# Design review: a minibinder for a bacterial DUF1064 domain-containing protein

Target sequence: MNGKIYDSKFEAQVAADLEVEKKLGQIKDYDTQYRIEGWVYDENGNKAFPYRHKVDFRIHNLDGSFTLREAKGVETDDYNWRRKILENVWLPAHPDYTYEVVFQKRNKRSFKTSRQ

Starting binder: ETGEERAKRAARELIESLTGEKGPDVTMRRGEMPDPDDPSRMLDSVLFEARDPKTGRLRWRLRLRNKPPRPPNQ

Here is the predicted structure of the unmutated complex.
């Protein structure tokens, strides 16, 4: 099934909202396709477990902080796994970042710093 | 508890889950490293090292690096 058109419309709407926010001076700027990549390596330096996550948007806030934003219409198990690593490992290591997921039919989900 | 302490605890739990090893000592170091796809570019990174708490032997590394996007209007 071709989900590209539907996902592109929702992603385009989120980007359009960001353009308005930028024009109104509510944010400094935003990036697209912000990637977090890495590996777990064994003691010999061999790659054991990969991690790759592409975040749809990184917003540059006026105070110098950043917000990572995803525009999602459907959650998959693969996406949920990548999100858990972002929320629990990456975000606590990057305190100037927050993370938001925008769902097409549901309220925004905000996540600043996760405990545990 | 600081963000660093939370990140180290979460990294320990991830490594335990992936490897089955219990209770590694985890340290965290932030820095920069060359982009393996473009060595002229330096990427922000965080490195977690997991050591055997009894012997201090390095067992695992978790490295994550931030790969900034290309300019959006290209």
């Amino acid at each position: 099934m071709n989900g590209k058109i539907y996902d592109s419309k929702f992603e385009a709407q989120v980007a359009a909202d960001l353009e308005v926010e930028k024009k109104l001076g509510q944010i400094k700027d935003y990036d697209t396709q912000y990637r977090i990549e890495g590996w777990v390596y064994d003691e010999n330096g061999n790659k054991a477990f990969p991690y790759r996550h592409k975040v749809d948007f990184r917003i540059h806030n006026l105070d110098g902080s950043f917000t990572l934003r995803e525009a999602k219409g459907v959650e998959t198990d693969d996406y949920n796994w990548r999100r858990k690593i972002l929320e629990n490992v990456w975000l606590p290591a990057h305190p100037d970042y927050t993370y938001e997921v925008v769902f097409q039919k549901r309220n925004k989900r905000s996540f600043k710093t996760s405990r545990q | 508890e600081t963000g660093e302490e939370r990140a180290k605890r979460a990294a320990r739990e991830l490594i335990e889950s992936l490897t089955g090893e219990k209770g590694p000592d985890v340290t965290m170091r932030r820095g920069e490293m060359p982009d393996p796809d473009d060595p002229s570019r330096m990427l922000d990174s965080v490195l977690f090292e997991a050591r055997d708490p009894k012997t201090g032997r390095l067992r695992w590394r978790l490295r994550l690096r931030n790969k900034p996007p290309r300019p959006p209007n290209q």

Every structure and outcome here was computed, and none has been tested in the laboratory.

## Strand 1 and helix 1

Step 1, R30L, caused a large decrease in predicted affinity. R30, on binder strand 1, had hydrogen-bonded to the backbone of target A93, whereas leucine only grazed that residue. Leucine has no side-chain donor, so the missing bond was the likely cost, and a new contact between binder L64 and target I36 did not compensate.

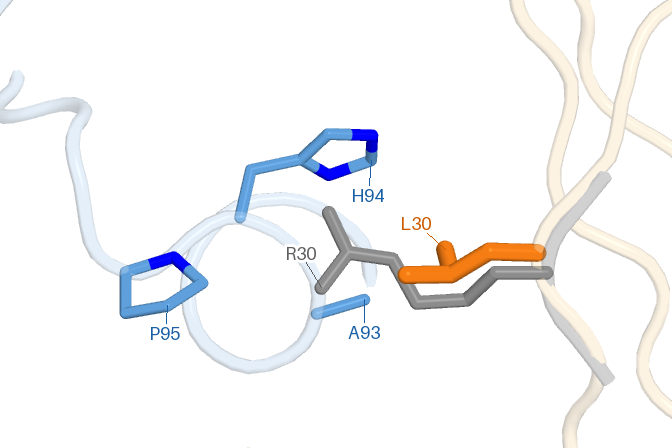
R30L beside target A93, H94 and P95, with the old side chain gray, the new one orange and target residues blue. Here and below, any dashes link polar atoms that lie close in one sampled model; a bond that most other predictions lack is treated as absent in the text.

In step 2, A11G weakened predicted binding. Binder A11, in helix 1, had lightly touched target V89, and glycine instead brushed target N88. Binder L62 and R30 gained packing, but binder A10 and L18 lost theirs on target V89 and F49, and binder R59 lost its backbone bond to target E43. Glycine may have loosened the helix.

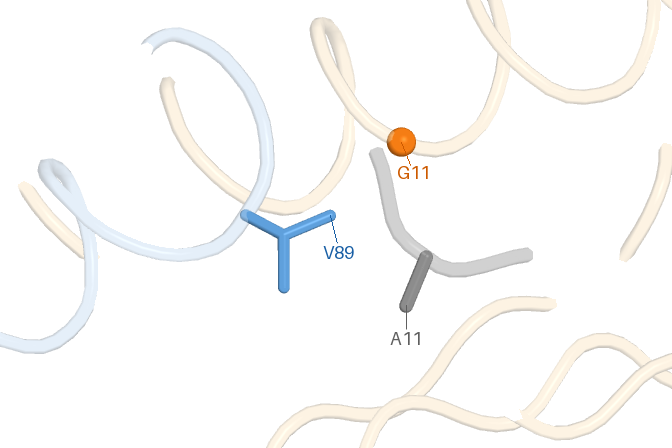
A11G near target V89.

Step 3, R9F, was predicted to be tolerated. Neither side chain at this helix 1 position made lasting contact with the target, so the ring apparently had nothing to bury itself against. The starting design remained the incumbent.

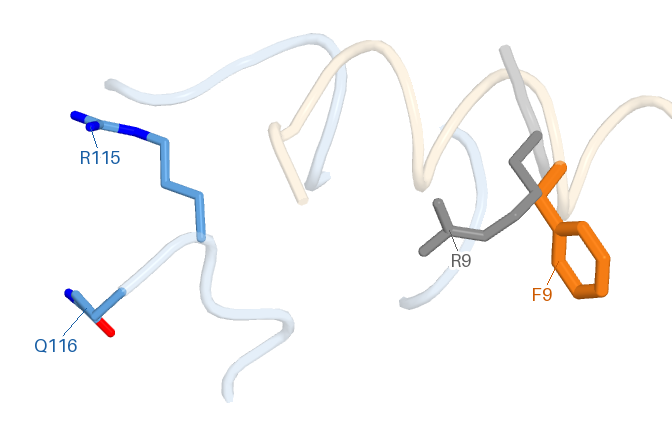
R9F with target R115 and Q116.

R30E, in step 4, was predicted to be very damaging. Like leucine, glutamate made only glancing contact with target A93. A carboxylate cannot donate a hydrogen bond to a backbone carbonyl, which suggested that the site needed a donor and that polarity alone was not enough.

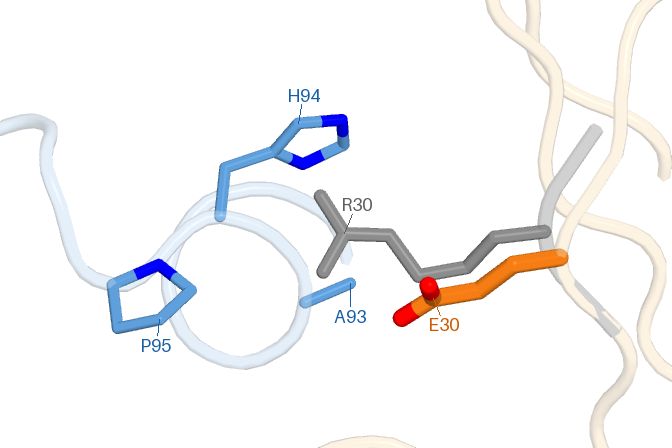
R30E beside target A93, H94 and P95.

## Strand 3 and the target's strand edge

Step 5, L62M, lowered predicted affinity. On binder strand 3, methionine rested against target V40 just as leucine had. Binder L64 reached target I36, but binder W60 lost its packing on target Y41 and D42, and binder A10 slipped off target V89. Branched leucine may have fitted better than flexible methionine, though the contacts did not settle this.

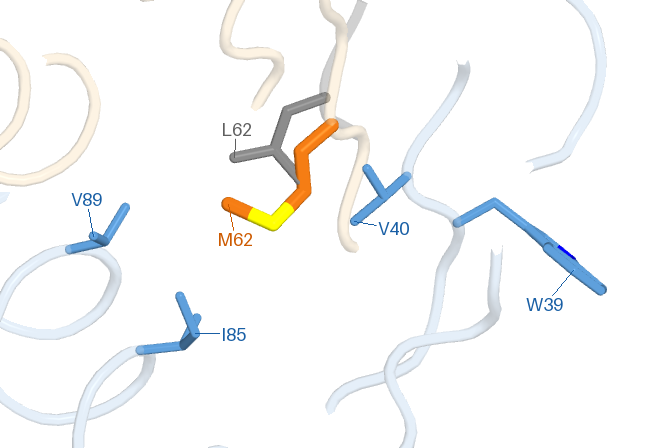
L62M among target W39, V40, I85 and V89.

With L64Y in step 6, predicted binding was far weaker. Binder L64 had nestled against target Y51 and W90, and the tyrosine variant could not be placed reliably on the target. A larger, rigid ring with a hydroxyl probably did not suit this hydrophobic site.

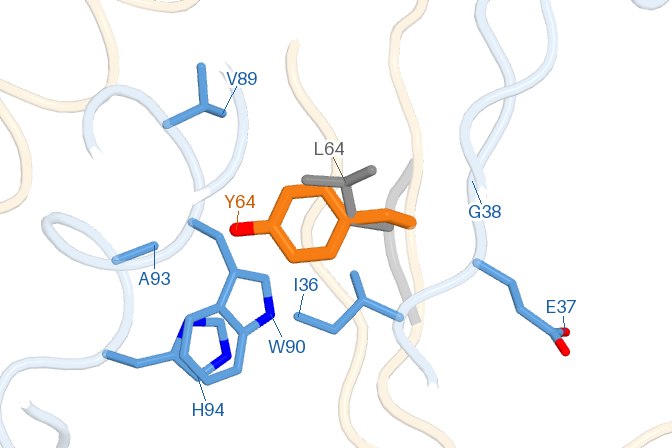
L64Y among target I36, E37, G38, V89, W90, A93 and H94.

Step 7, E13K+L62F+N66D, was expected to hurt badly, and it yielded no dependable binding pose. Binder E13 had made no stable contact, but L62 had lain against target V40, and N66 had packed on target Y34 and W90 while hydrogen-bonding to W90 and H94. Crowding at 62 or lost hydrogen-bond donation at 66 were plausible causes, but neither was isolated.

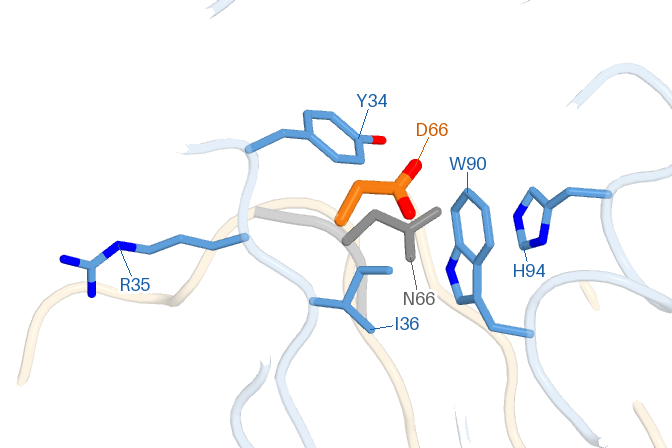
N66D among target Y34, R35, I36, W90 and H94.

L62P, in step 8, sharply decreased predicted affinity. Where leucine had contacted target V40, proline left the pose uncertain altogether. Binder R61 and R63 on either side paired through their backbones with target Y41 and W39, and proline, which lacks an amide hydrogen and restricts the backbone, probably distorted that stretch.

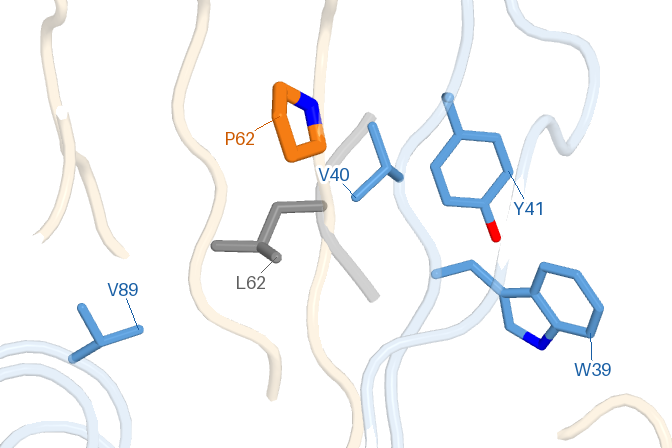
L62P near target W39, V40, Y41 and V89.

Step 9, R59H+L64K+R65M, was predicted to weaken binding severely. Binder R59 had formed a backbone bond and a salt bridge with target E43, and R65 had paired with target E37. The variant had no trustworthy pose. Putting a charge in L64's place against target Y51 and W90 was a likely culprit, although the edits were not separated.

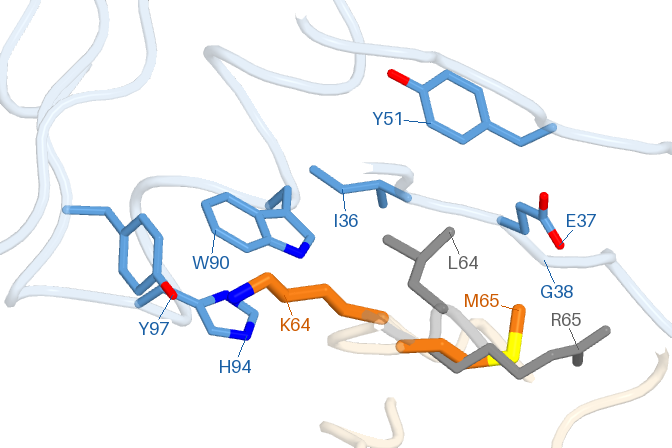
L64K+R65M laid onto the earlier design's pose, with target I36, E37, G38, Y51, W90, H94 and Y97.

## The C-terminal tail and helix 1

In step 10, R70K increased predicted affinity and was carried forward in a new incumbent. Neither arginine nor lysine held a stable target contact from this position in the binder's tail, and the charge was unchanged. The contacts did not explain the gain.

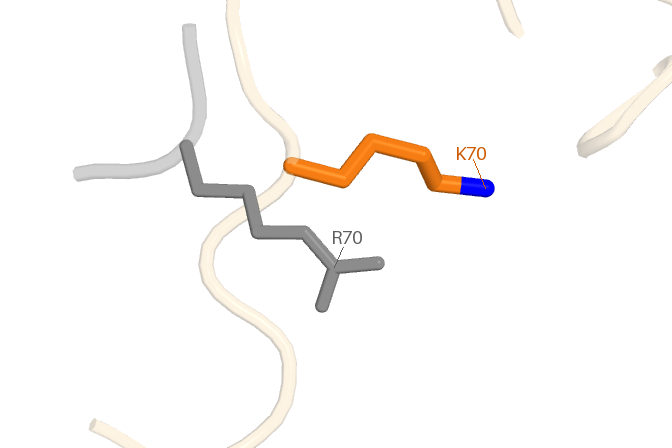
R70K, with no target residue close enough to draw.

Step 11, L18F+R30V+P68W, made predicted binding much weaker. Binder F18 kept leucine's contact with target F49 and added W81, while binder W68 extended proline's contact with target Y34 to D31 and R58. However, V30 lost arginine's hydrogen bond to target A93 and its packing on H94, and binder A7, A10 and K67 also lost packing. The result matched the earlier edits at 30, so the aromatics could not be judged separately.

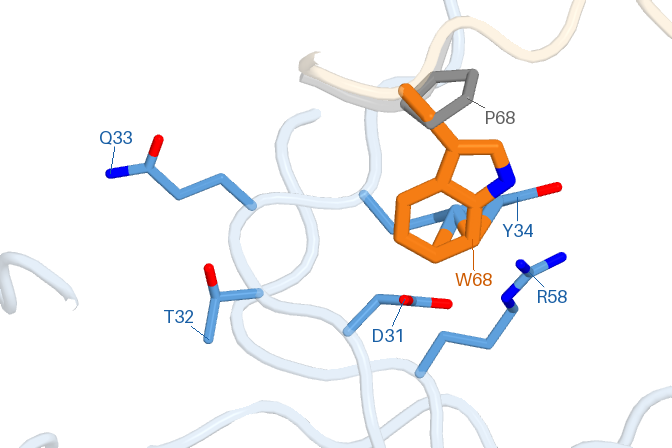
P68W beside target D31, T32, Q33, Y34 and R58.

S17R, in step 12, was predicted to be highly damaging. The serine in binder helix 1 had no consistent partner, and arginine merely skimmed target W81, while binder W60 gained a contact with target A48. These small changes did not account for so large a loss.

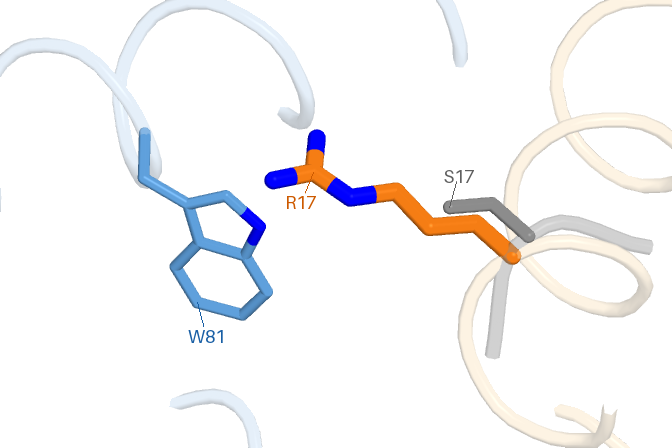
S17R near target W81.

## Side chains along the paired strands

Step 13, A11M+R57L+R65M, left predicted affinity essentially unchanged and was not kept. Binder M11 packed on target V89, which alanine had only brushed, but binder A10, L14 and L18 lost their contacts with target V89, I85 and F49. In a binder loop, L57 gave up arginine's salt bridge to target E43, while M65 preserved the backbone bond to target E37. Gains and losses may have cancelled, but neither arginine appeared indispensable.

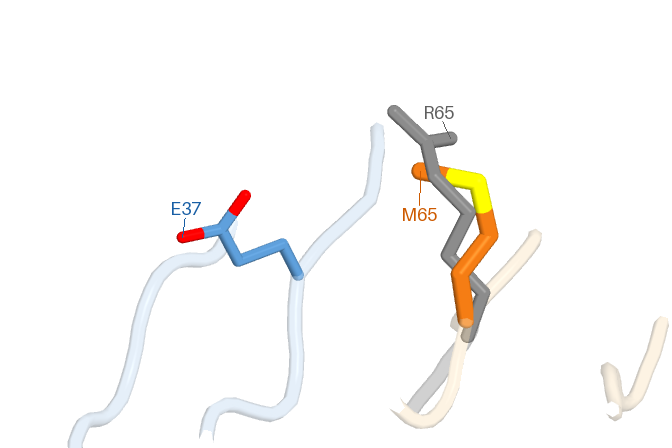
R65M beside target E37.

Step 14, R30P+R61M+R63L, was expected to hurt. Binder P30 lost steady contact with the target, including the bond to A93, and binder A7 came off that residue too. Binder M61 and L63 kept the backbone bonds to target Y41 and W39, and both packed on Y41. Position 30 was again the likeliest cause. The loss was smaller than with its other replacements, perhaps because the strand edits offset it.

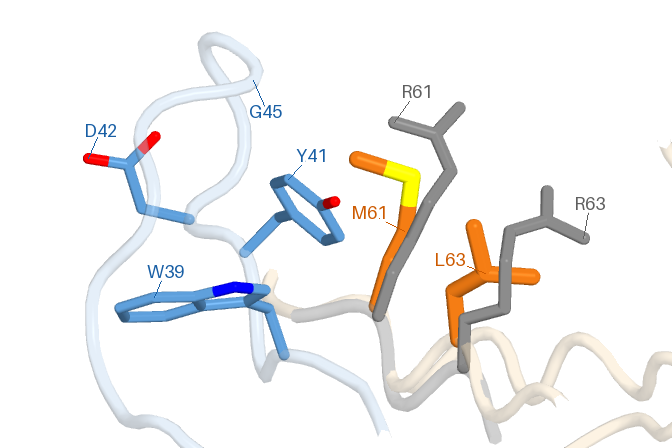
R61M+R63L near target W39, Y41, D42 and G45, with the old binder laid onto the new pose.

In step 15, R63D+R65Y+N66E was predicted to strengthen binding, and the variant became the incumbent. Binder D63 and Y65 retained their backbone bonds to target W39 and E37, with D63 adding packing on target Y41 and Y65 on target E37 and G38. Binder E66 still lay against target Y34 and W90, but exchanged asparagine's hydrogen bond to W90 for bonds to target Y34 and Y97 and a salt bridge with target R58. Binder I15 also reached target V40, while binder W60 lost its packing on target V40, Y41 and D42.

Glutamate's extra length may have reached partners that the aspartate of step 7 could not. Both came with other edits, however, so the credit belonged to the combination.

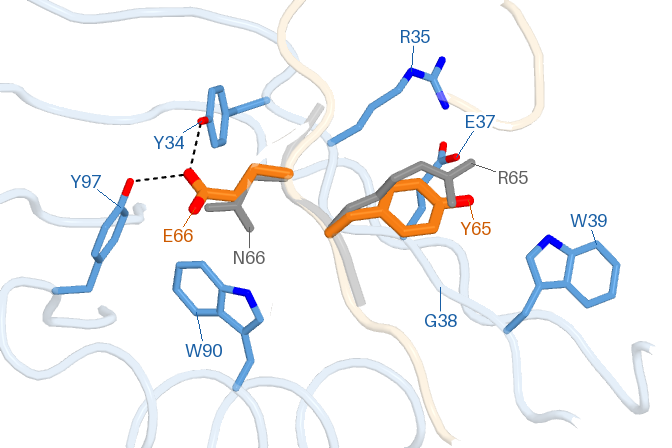
R65Y+N66E among target Y34, R35, E37, G38, W39, W90 and Y97.

## Strand 2 and the tail

Step 16, D44P, was predicted to be neutral and was not retained. Neither residue engaged the target from this position on binder strand 2. Unlike position 62, it lay outside the strand paired with the target, which may explain why proline was accepted.

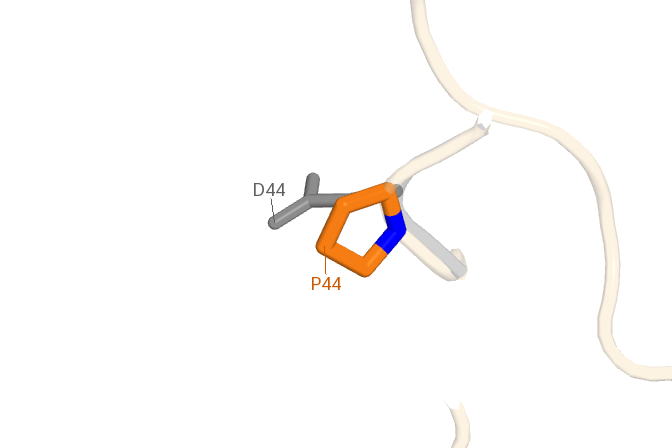
D44P, with no target residue close enough to draw.

After P72K in step 17, predicted binding was about the same, so the incumbent stood. Neither proline nor lysine made a persistent contact from the tail. Binder P68 lost its packing on target Y34 at no evident cost.

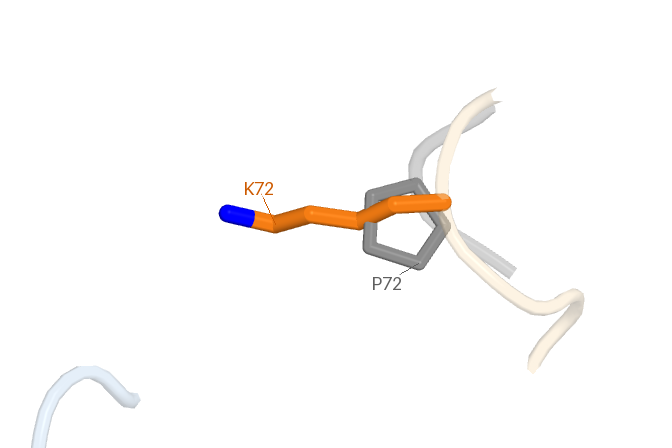
P72K, with no target residue close enough to draw.

## What the target wants from a binder

The best design was the step 15 incumbent, carrying R63D+R65Y+N66E+R70K. It had a confidently modelled interface and stronger predicted binding than the start.

Final binder: ETGEERAKRAARELIESLTGEKGPDVTMRRGEMPDPDDPSRMLDSVLFEARDPKTGRLRWRLDLYEKPPKPPNQ

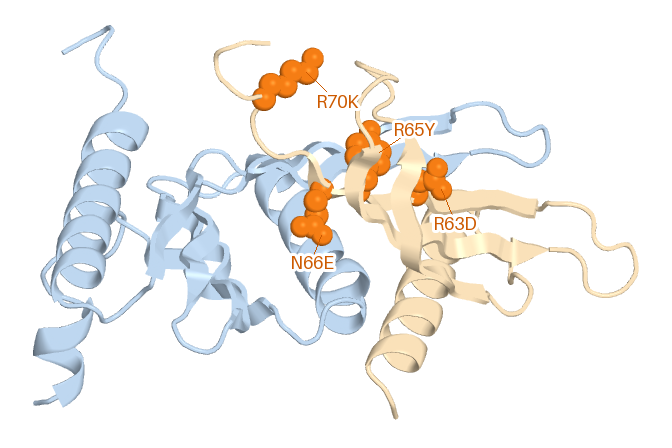
The whole final complex, with the target pale blue, the binder pale orange and side chains that differ from the start as orange spheres.

The predictions favored a binder strand whose positions 59, 61, 63, 65 and 67 paired with the backbones of target E43, Y41, W39, E37 and R35. That pairing survived side-chain changes at 61, 63 and 65. The intervening positions looked more selective, with leucine preferred at 62 and at 64, the latter against target Y51, V89 and W90. The best combination placed D63 against target Y41, Y65 over E37 and G38, and E66 among Y34, R58 and Y97.

Beyond that strand, the predictions favored arginine at binder position 30, bonding to the backbone of target A93. Hydrophobic binder residues A7, A10, L14 and F48 covered the target's helical surface from W81 to A93, with L18 on target F49. Lysine was preferred at binder position 70, for reasons that remained unclear.

The binder edits to avoid, on these predictions, were replacing R30, putting proline or methionine at 62, putting tyrosine and probably a charge at 64, and introducing glycine at 11 or arginine at 17.